User: How does this nanobody sit on its target, the carrier domain of linear gramicidin synthase subunit C from Brevibacillus parabrevis?

Target: APRTPTEEMVANIWAQLLSVEKIGVHDDFFERGGHSLLATQAISRLRQAFGVELPLRMLFDHPTTAAISTQIASLL

Starting nanobody: QLQLVESGGGLVQAGGSMRLSCAASGSGPLKFVGWHRQAPGKQRELVAAIAGTVQTYDDSVKGRFTISRDNTKNTVYLQMNSLKVEDTAVYYCARIDIKRNMYDYWGQGTQVTVSS

Predicted structure:
């Protein structure tokens, strides 16, 4: 289960995009069914939600909700 | 000093609808806001959040609840449709500090009771 407010929001975005009920903080976006098109959509939603310049490679490098949430906080 | 005030709760029959409001007084817009609920004996859980132009929902309320924001009134709403008895809880709004990764302001809560 998500631990922080940012992780909870990212997990819900992942769940919506991947059409699953729940996403845990250590679940890997790509292992849970993500692929390049969904990754582009995920990054777009994160940019819109948080107002940060988040390159696509960031998701490939940090594919869990915990890891990418840390990156989002650092960019604010 | 920011203060958050919830309103709109009460008693409703299952299948009914209700709209909650979270009004901010003080400085600053409500950019990152979550609605939470806590049923008796349960942990507080996030049910919906709004960040920028993006809305997210817990799976248990998806398709039934809608979160929205009116920037001119500095107010966030939770429209709850097709209510179920299990939606009975105290509902809280909270502002999210994304940089500090925490909720920095909480409302007092408003009771929602759904009867069968």
């Amino acid at each position: 289960a998500p631990r922080t407010p940012t992780e909870e929001m990212v997990a819900n975005i992942w769940a919506q995009l991947l059409s699953v009920e729940k996403i845990g903080v250590h679940d890997d976006f790509f292992e849970r069914g993500g692929h390049s098109l969904l990754a582009t959509q995920a990054i777009s939603r994160l940019r819109q939600a948080f107002g940060v310049e988040l390159p696509l490679r960031m998701l490939f490098d940090h594919p869990t909700t915990a890891a990418i949430s840390t990156q989002i906080a650092s960019l604010l | 000093q920011l203060q958050l005030v919830e309103s709109g709760g009460g008693l409703v029959q299952a299948g009914g609808s209700m709209r909650l409001s979270c009004a901010a007084s003080g400085s600053g817009p409500l950019k990152f806001v979550g609605w939470h609920r806590q049923a008796p004996g349960k942990q507080r859980e996030l049910v919906a959040a709004i960040a920028g132009t993006v809305q997210t929902y817990d799976d248990s309320v998806k398709g039934r609840f809608t979160i929205s924001r009116d920037n001119t009134k500095n107010t966030v709403y939770l429209q709850m449709n097709s209510l179920k008895v299990e939606d009975t809880a105290v509902y809280y709004c909270a502002r999210i500090d994304i940089k500090r990764n925490m909720y920095d302001y909480w409302g007092q809560g408003t009771q929602v009771t759904v009867s069968s």

Advisor: Every structure and outcome here is predicted, with nothing measured. Numbering runs sequentially along each chain, following no antibody scheme.

The nanobody covers a mostly helical surface. In CDR2, Val54 rests against target Ile13, Gln48 and Ala49, and Thr56 against target Asn12 and Ile13. In CDR3, Ile98 meets target Phe50 and Leu76, while Asn101 and Tyr103 hydrogen-bond to target Thr6 and Glu8, respectively.

User: What does changing the binder's tyrosine 103 to alanine do?

Advisor: This mutant underperforms the start by a wide margin in silico. Tyrosine lies against target Pro5 and bonds to Glu8. Alanine lacks both ring and hydroxyl, but no reliable pose emerges to show the consequences.

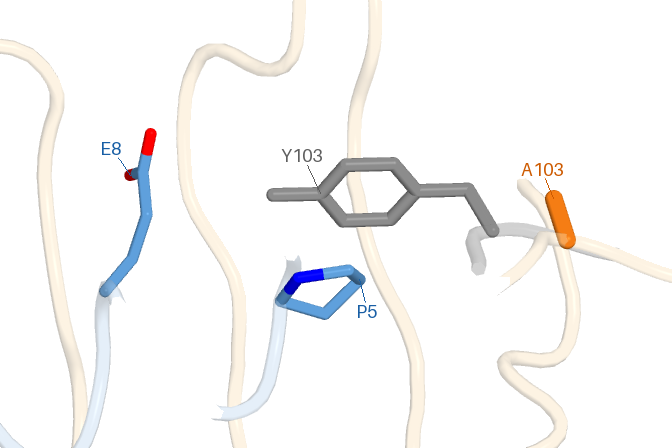
Tyrosine 103 (gray) to alanine (orange), with target Pro5 and Glu8 in blue. These views use one predicted model apiece and draw its polar contacts as dashes; the description keeps to bonds found in a majority of the models.

User: And threonine 56 to asparagine?

Advisor: It underperforms the start. Threonine's methyl group may suit the packing against target Asn12 and Ile13, though the mutant's placement is too uncertain to tell.

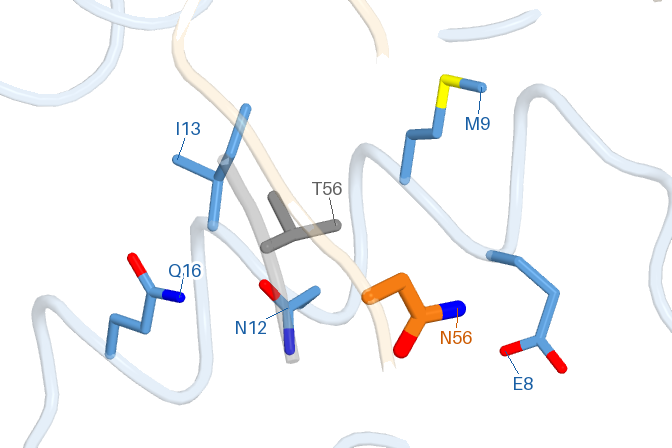
Threonine 56 to asparagine, near target Asn12, Ile13 and Gln16.

User: What about alanine 51 to tyrosine, glycine 52 to valine and valine 54 to lysine?

Advisor: Together they fall far below the start. All three original residues lie near target Ala49, so larger ones might crowd that patch. There is no dependable pose, and no substitution can be singled out.

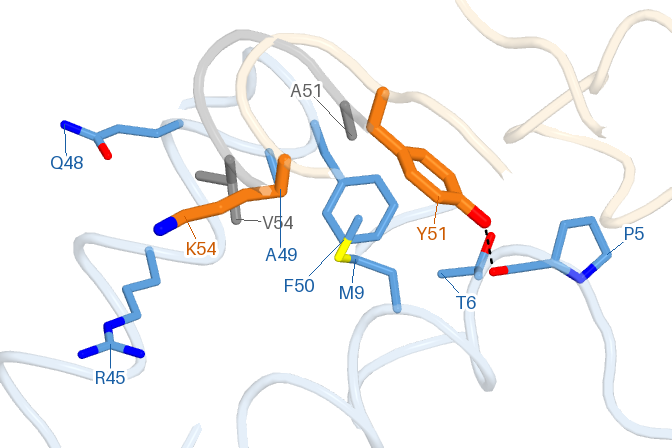
Valine 54 to lysine and alanine 51 to tyrosine, with target Met9, Gln48 and Ala49.

User: Phenylalanine 32 to methionine, alanine 51 to valine and threonine 53 to lysine?

Advisor: The mutant ties with the start, which remains the running best. Val51 keeps target Ala49 and adds Met9, but Met32 loses target Phe50, and binder Lys99 loses its packing on target Leu76. Position 53 only grazes target Gln48 either way. Gains and losses may cancel.

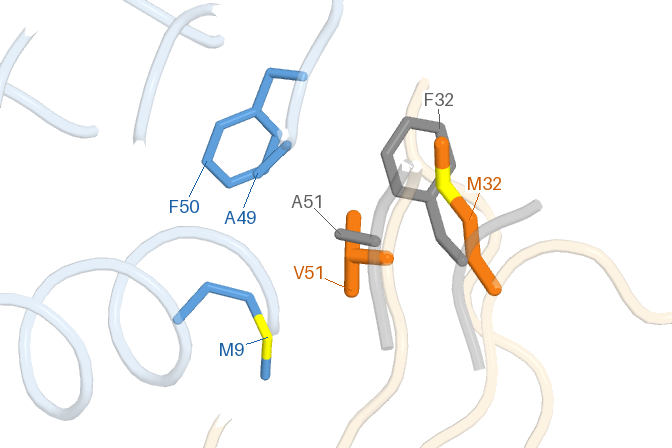
Alanine 51 to valine and phenylalanine 32 to methionine, with target Met9, Ala49 and Phe50.

User: Tyrosine 57 to glutamine, isoleucine 98 to phenylalanine and methionine 102 to isoleucine?

Advisor: This combination greatly outperforms the start in silico and becomes the running best. Where Ile98 meets target Phe50 and Leu76, Phe98 spans Pro5, Thr6, Met9 and Phe50. The broad ring plausibly fills this largely nonpolar patch, although binder residues 32, 49 and 56 lose some packing. Positions 57 and 102 stay peripheral, but the three effects are not separated.

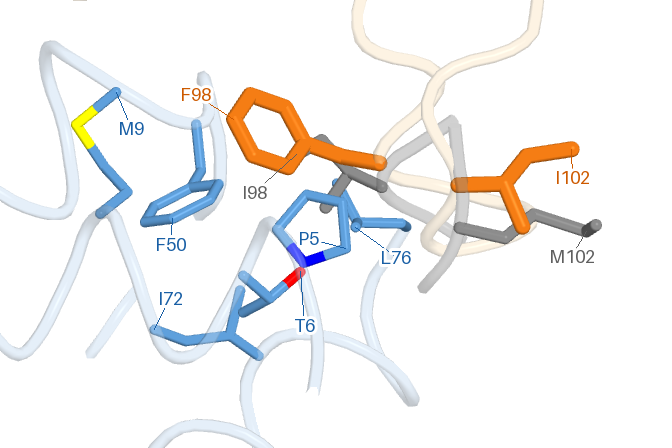
Isoleucine 98 to phenylalanine and methionine 102 to isoleucine, with target Pro5, Met9, Phe50 and Leu76.

User: Phenylalanine 32 to proline, glycine 52 to threonine and asparagine 101 to aspartate?

Advisor: The result is level with the running best, so none is kept. Thr52 gains a hydrogen bond to the target's Gln48 backbone, and Asp101 gains one to target Thr4. Possibly offsetting these, Pro32 makes no lasting contact and binder Ala51 loses target Met9.

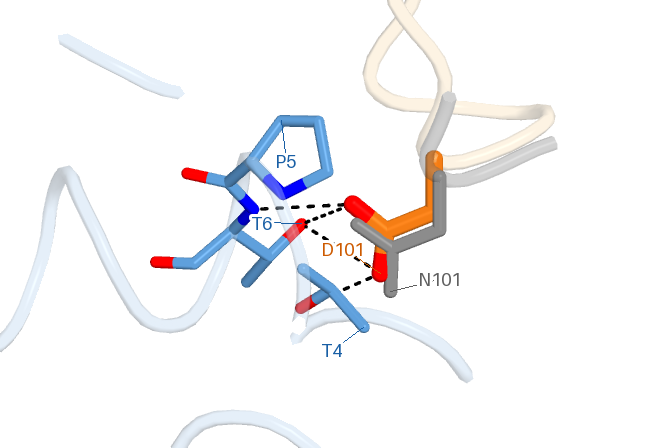
Asparagine 101 to aspartate, beside target Thr4, Pro5 and Thr6.

User: How does tyrosine 103 to phenylalanine fare?

Advisor: It underperforms the running best. The ring still covers target Pro5, but the hydrogen bond to Glu8 disappears, suggesting that a polar group is useful here.

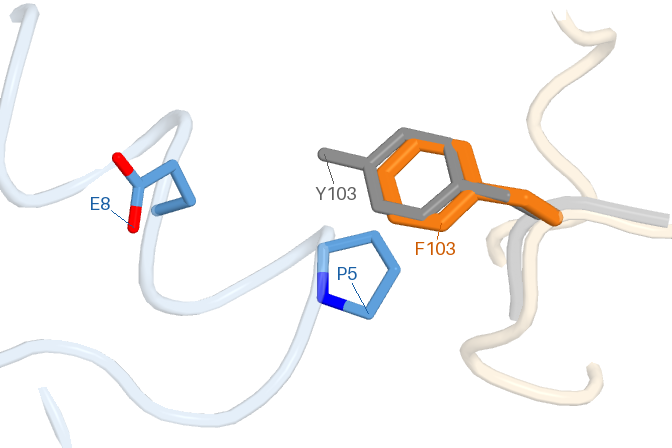
Tyrosine 103 to phenylalanine, with target Pro5 and Glu8.

User: Asparagine 101 to threonine?

Advisor: In silico, this underperforms too. Threonine still touches target Thr4 but loses asparagine's packing on Pro5 and its bonds to the Thr6 side chain and backbone, which probably explains the drop.

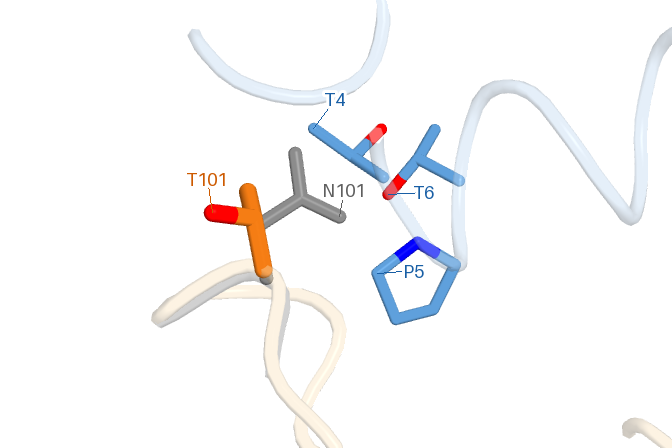
Asparagine 101 to threonine, near target Thr4, Pro5 and Thr6.

User: And asparagine 101 to aspartate alone?

Advisor: It outperforms the running best and is carried forward. Aspartate preserves the bonds to target Thr6 and adds one to Thr4. A carboxylate should suit this spot, where hydroxyls and a backbone amide offer donors at the start of a helix.

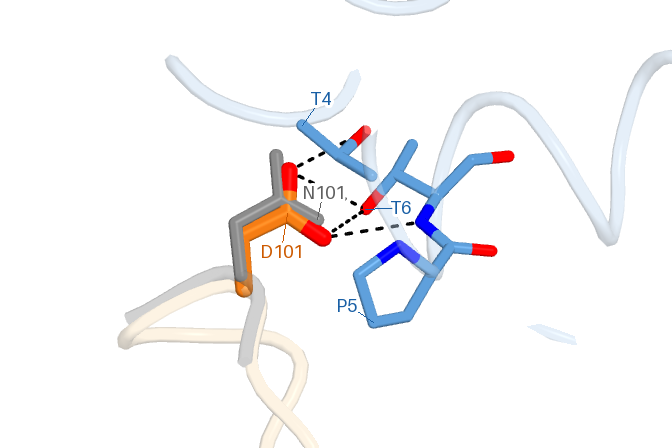
Asparagine 101 to aspartate, with target Thr4, Pro5 and Thr6.

User: Glycine 52 to asparagine?

Advisor: The mutant outperforms in silico, making it the new running best. Glycine hardly reaches target Gln48 and Ala49, whereas asparagine hydrogen-bonds to the backbone of both. Its amide likely satisfies carbonyls exposed near the helix end.

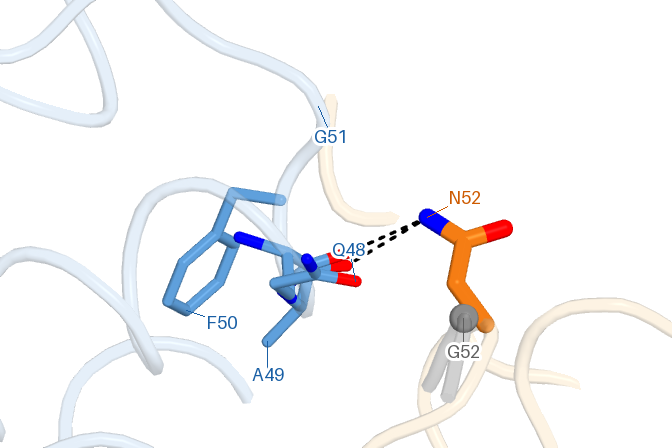
Glycine 52 to asparagine, beside target Gln48, Ala49, Phe50 and Gly51.

User: Threonine 56 to valine, phenylalanine 98 to isoleucine and aspartate 101 to serine?

Advisor: This set underperforms the running best. Ile98 gives up target Pro5, Thr6 and Met9 for Leu76, and Val56 trades target Gln16 for Met9. Ser101 keeps aspartate's hydrogen bonds, but binder Asn52 loses its bond to target Gln48, and Val54 leaves target Arg45. The missing ring is one plausible cause among several.

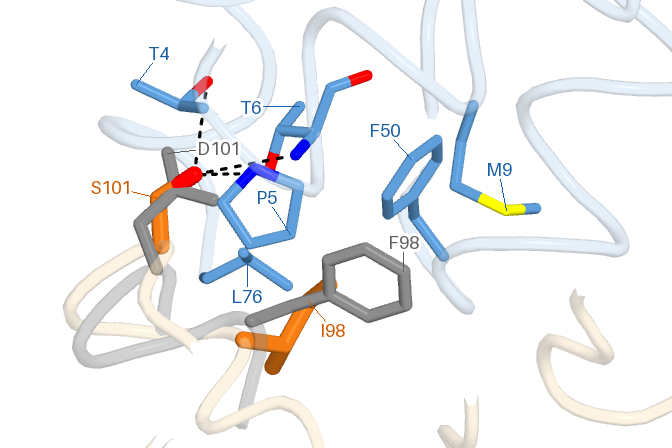
Phenylalanine 98 to isoleucine and aspartate 101 to serine, with target Thr4, Thr6, Met9 and Phe50.

User: What about returning aspartate 101 to asparagine?

Advisor: It makes little difference, and Asp101 stays. The bond to target Thr4 goes while those to Thr6 persist. The contacts don't explain why aspartate's earlier advantage is absent here.

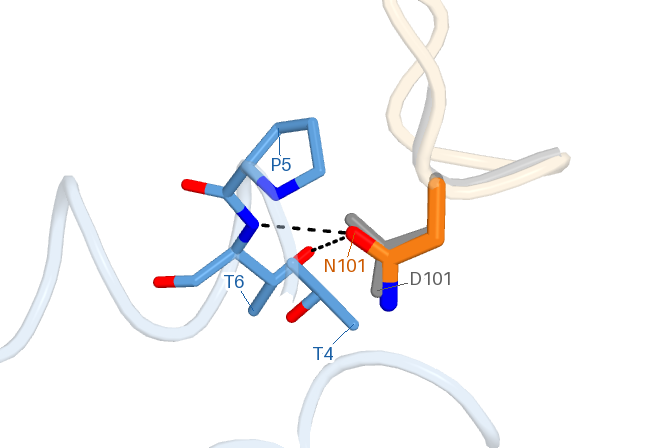
Aspartate 101 to asparagine, near target Thr4, Pro5 and Thr6.

User: Tyrosine 103 to asparagine?

Advisor: The mutant roughly matches the running best, which keeps Tyr103. Asparagine only brushes target Pro5 and makes no bond to Glu8, so that bond is not indispensable. Polarity may help, but the contacts leave this tolerance unexplained.

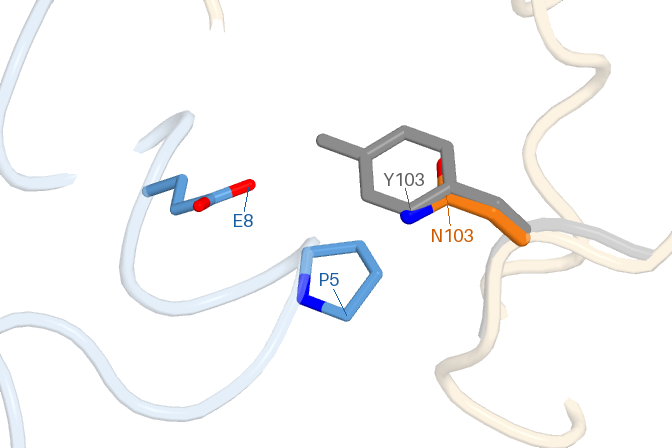
Tyrosine 103 to asparagine, with target Pro5 and Glu8.

User: Asparagine 52 to glycine, threonine 56 to valine and phenylalanine 98 to leucine?

Advisor: These underperform heavily in silico. Gly52 forfeits the backbone bonds to target Gln48 and Ala49, Leu98 retains only target Phe50, and Val56 exchanges target Gln16 for Met9. Losing contacts from two loops at once may account for the steep fall.

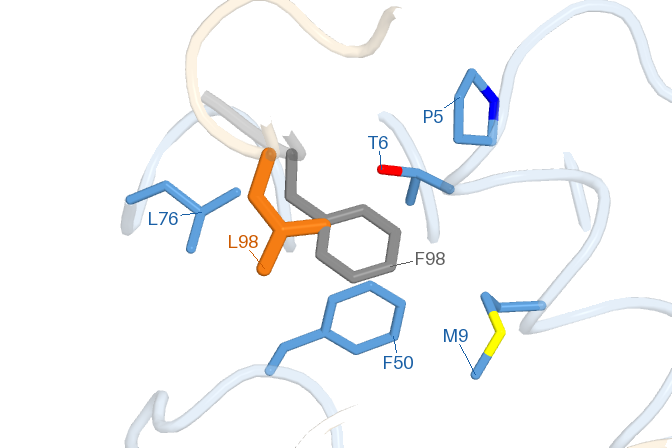
Phenylalanine 98 to leucine, with target Pro5, Thr6, Met9 and Phe50.

User: And tyrosine 103 to phenylalanine on the current running best?

Advisor: Again it underperforms. Packing on target Pro5 survives, but the Glu8 bond is lost, and target Met9 now contacts binder Thr56 instead of Phe98. A wholly nonpolar ring may be a poor neighbor for the glutamate.

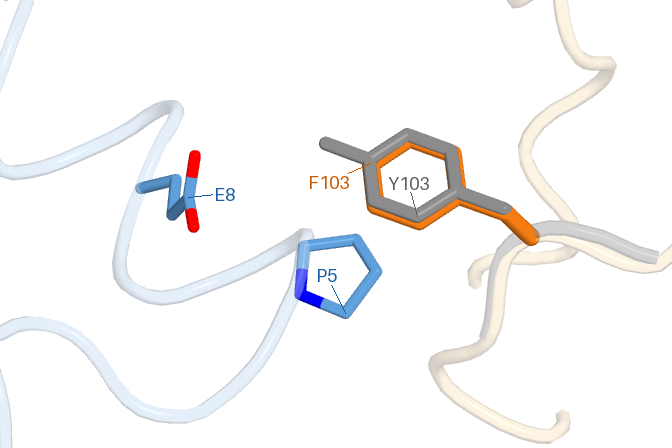
Tyrosine 103 to phenylalanine, beside target Pro5 and Glu8.

User: Threonine 53 to glycine, aspartate 97 to asparagine and lysine 99 to arginine?

Advisor: They come out about even with the running best and are not kept. Arg99 settles against target Leu76, which lysine only skims, while positions 53 and 97 still make little or no contact. Binder Asn52 engages target Gln48 and Ala49 more closely, perhaps balanced by Val54 losing target Arg45.

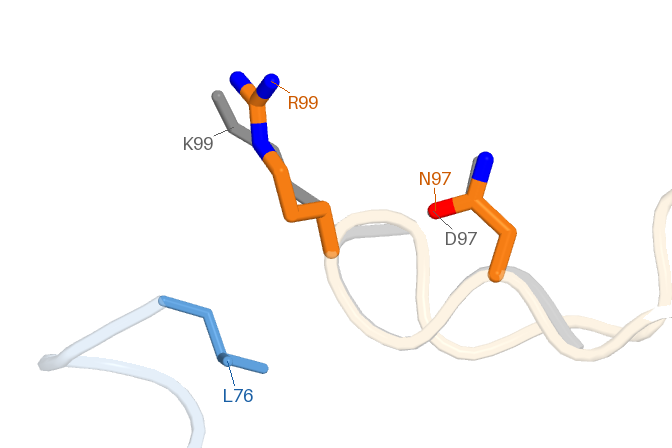
Lysine 99 to arginine and aspartate 97 to asparagine, with target Leu76.

User: Which design is best overall?

Advisor: The one carrying Asn52, Gln57, Phe98, Asp101 and Ile102. It far outperforms the start in silico, with a confidently predicted interface.

Its sequence: QLQLVESGGGLVQAGGSMRLSCAASGSGPLKFVGWHRQAPGKQRELVAAIANTVQTQDDSVKGRFTISRDNTKNTVYLQMNSLKVEDTAVYYCARIDFKRDIYDYWGQGTQVTVSS

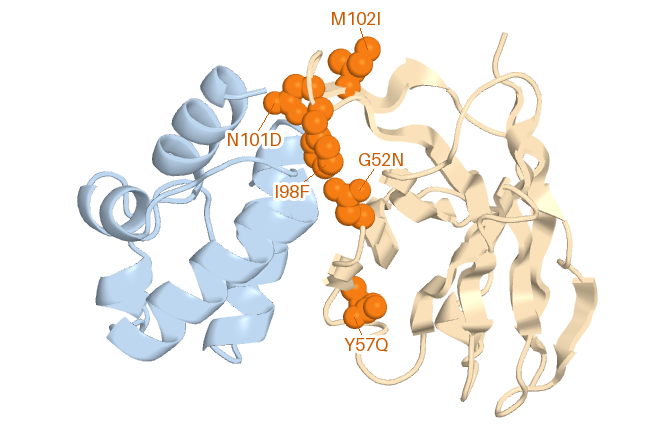
The whole complex, with the target pale blue, the binder pale orange and side chains that differ from the start as orange spheres.

User: What does this target want from a binder?

Advisor: In CDR3, the predictions favor an aromatic ring at 98 across target Pro5, Thr6, Met9 and Phe50, though that evidence comes from combined substitutions. At 101 they favor aspartate or asparagine, bonding to target Thr6. At 103, tyrosine suits target Pro5 and Glu8, and asparagine is tolerated. In CDR2, they favor asparagine at 52 for the backbone of target Gln48 and Ala49, supported by compact binder residues Ala51, Val54 and Thr56.

They argue against alanine or phenylalanine at 103, threonine at 101 and asparagine at 56. Less specifically, they disfavor combinations that replace the ring at 98 with an aliphatic side chain or enlarge 51, 52 and 54 together.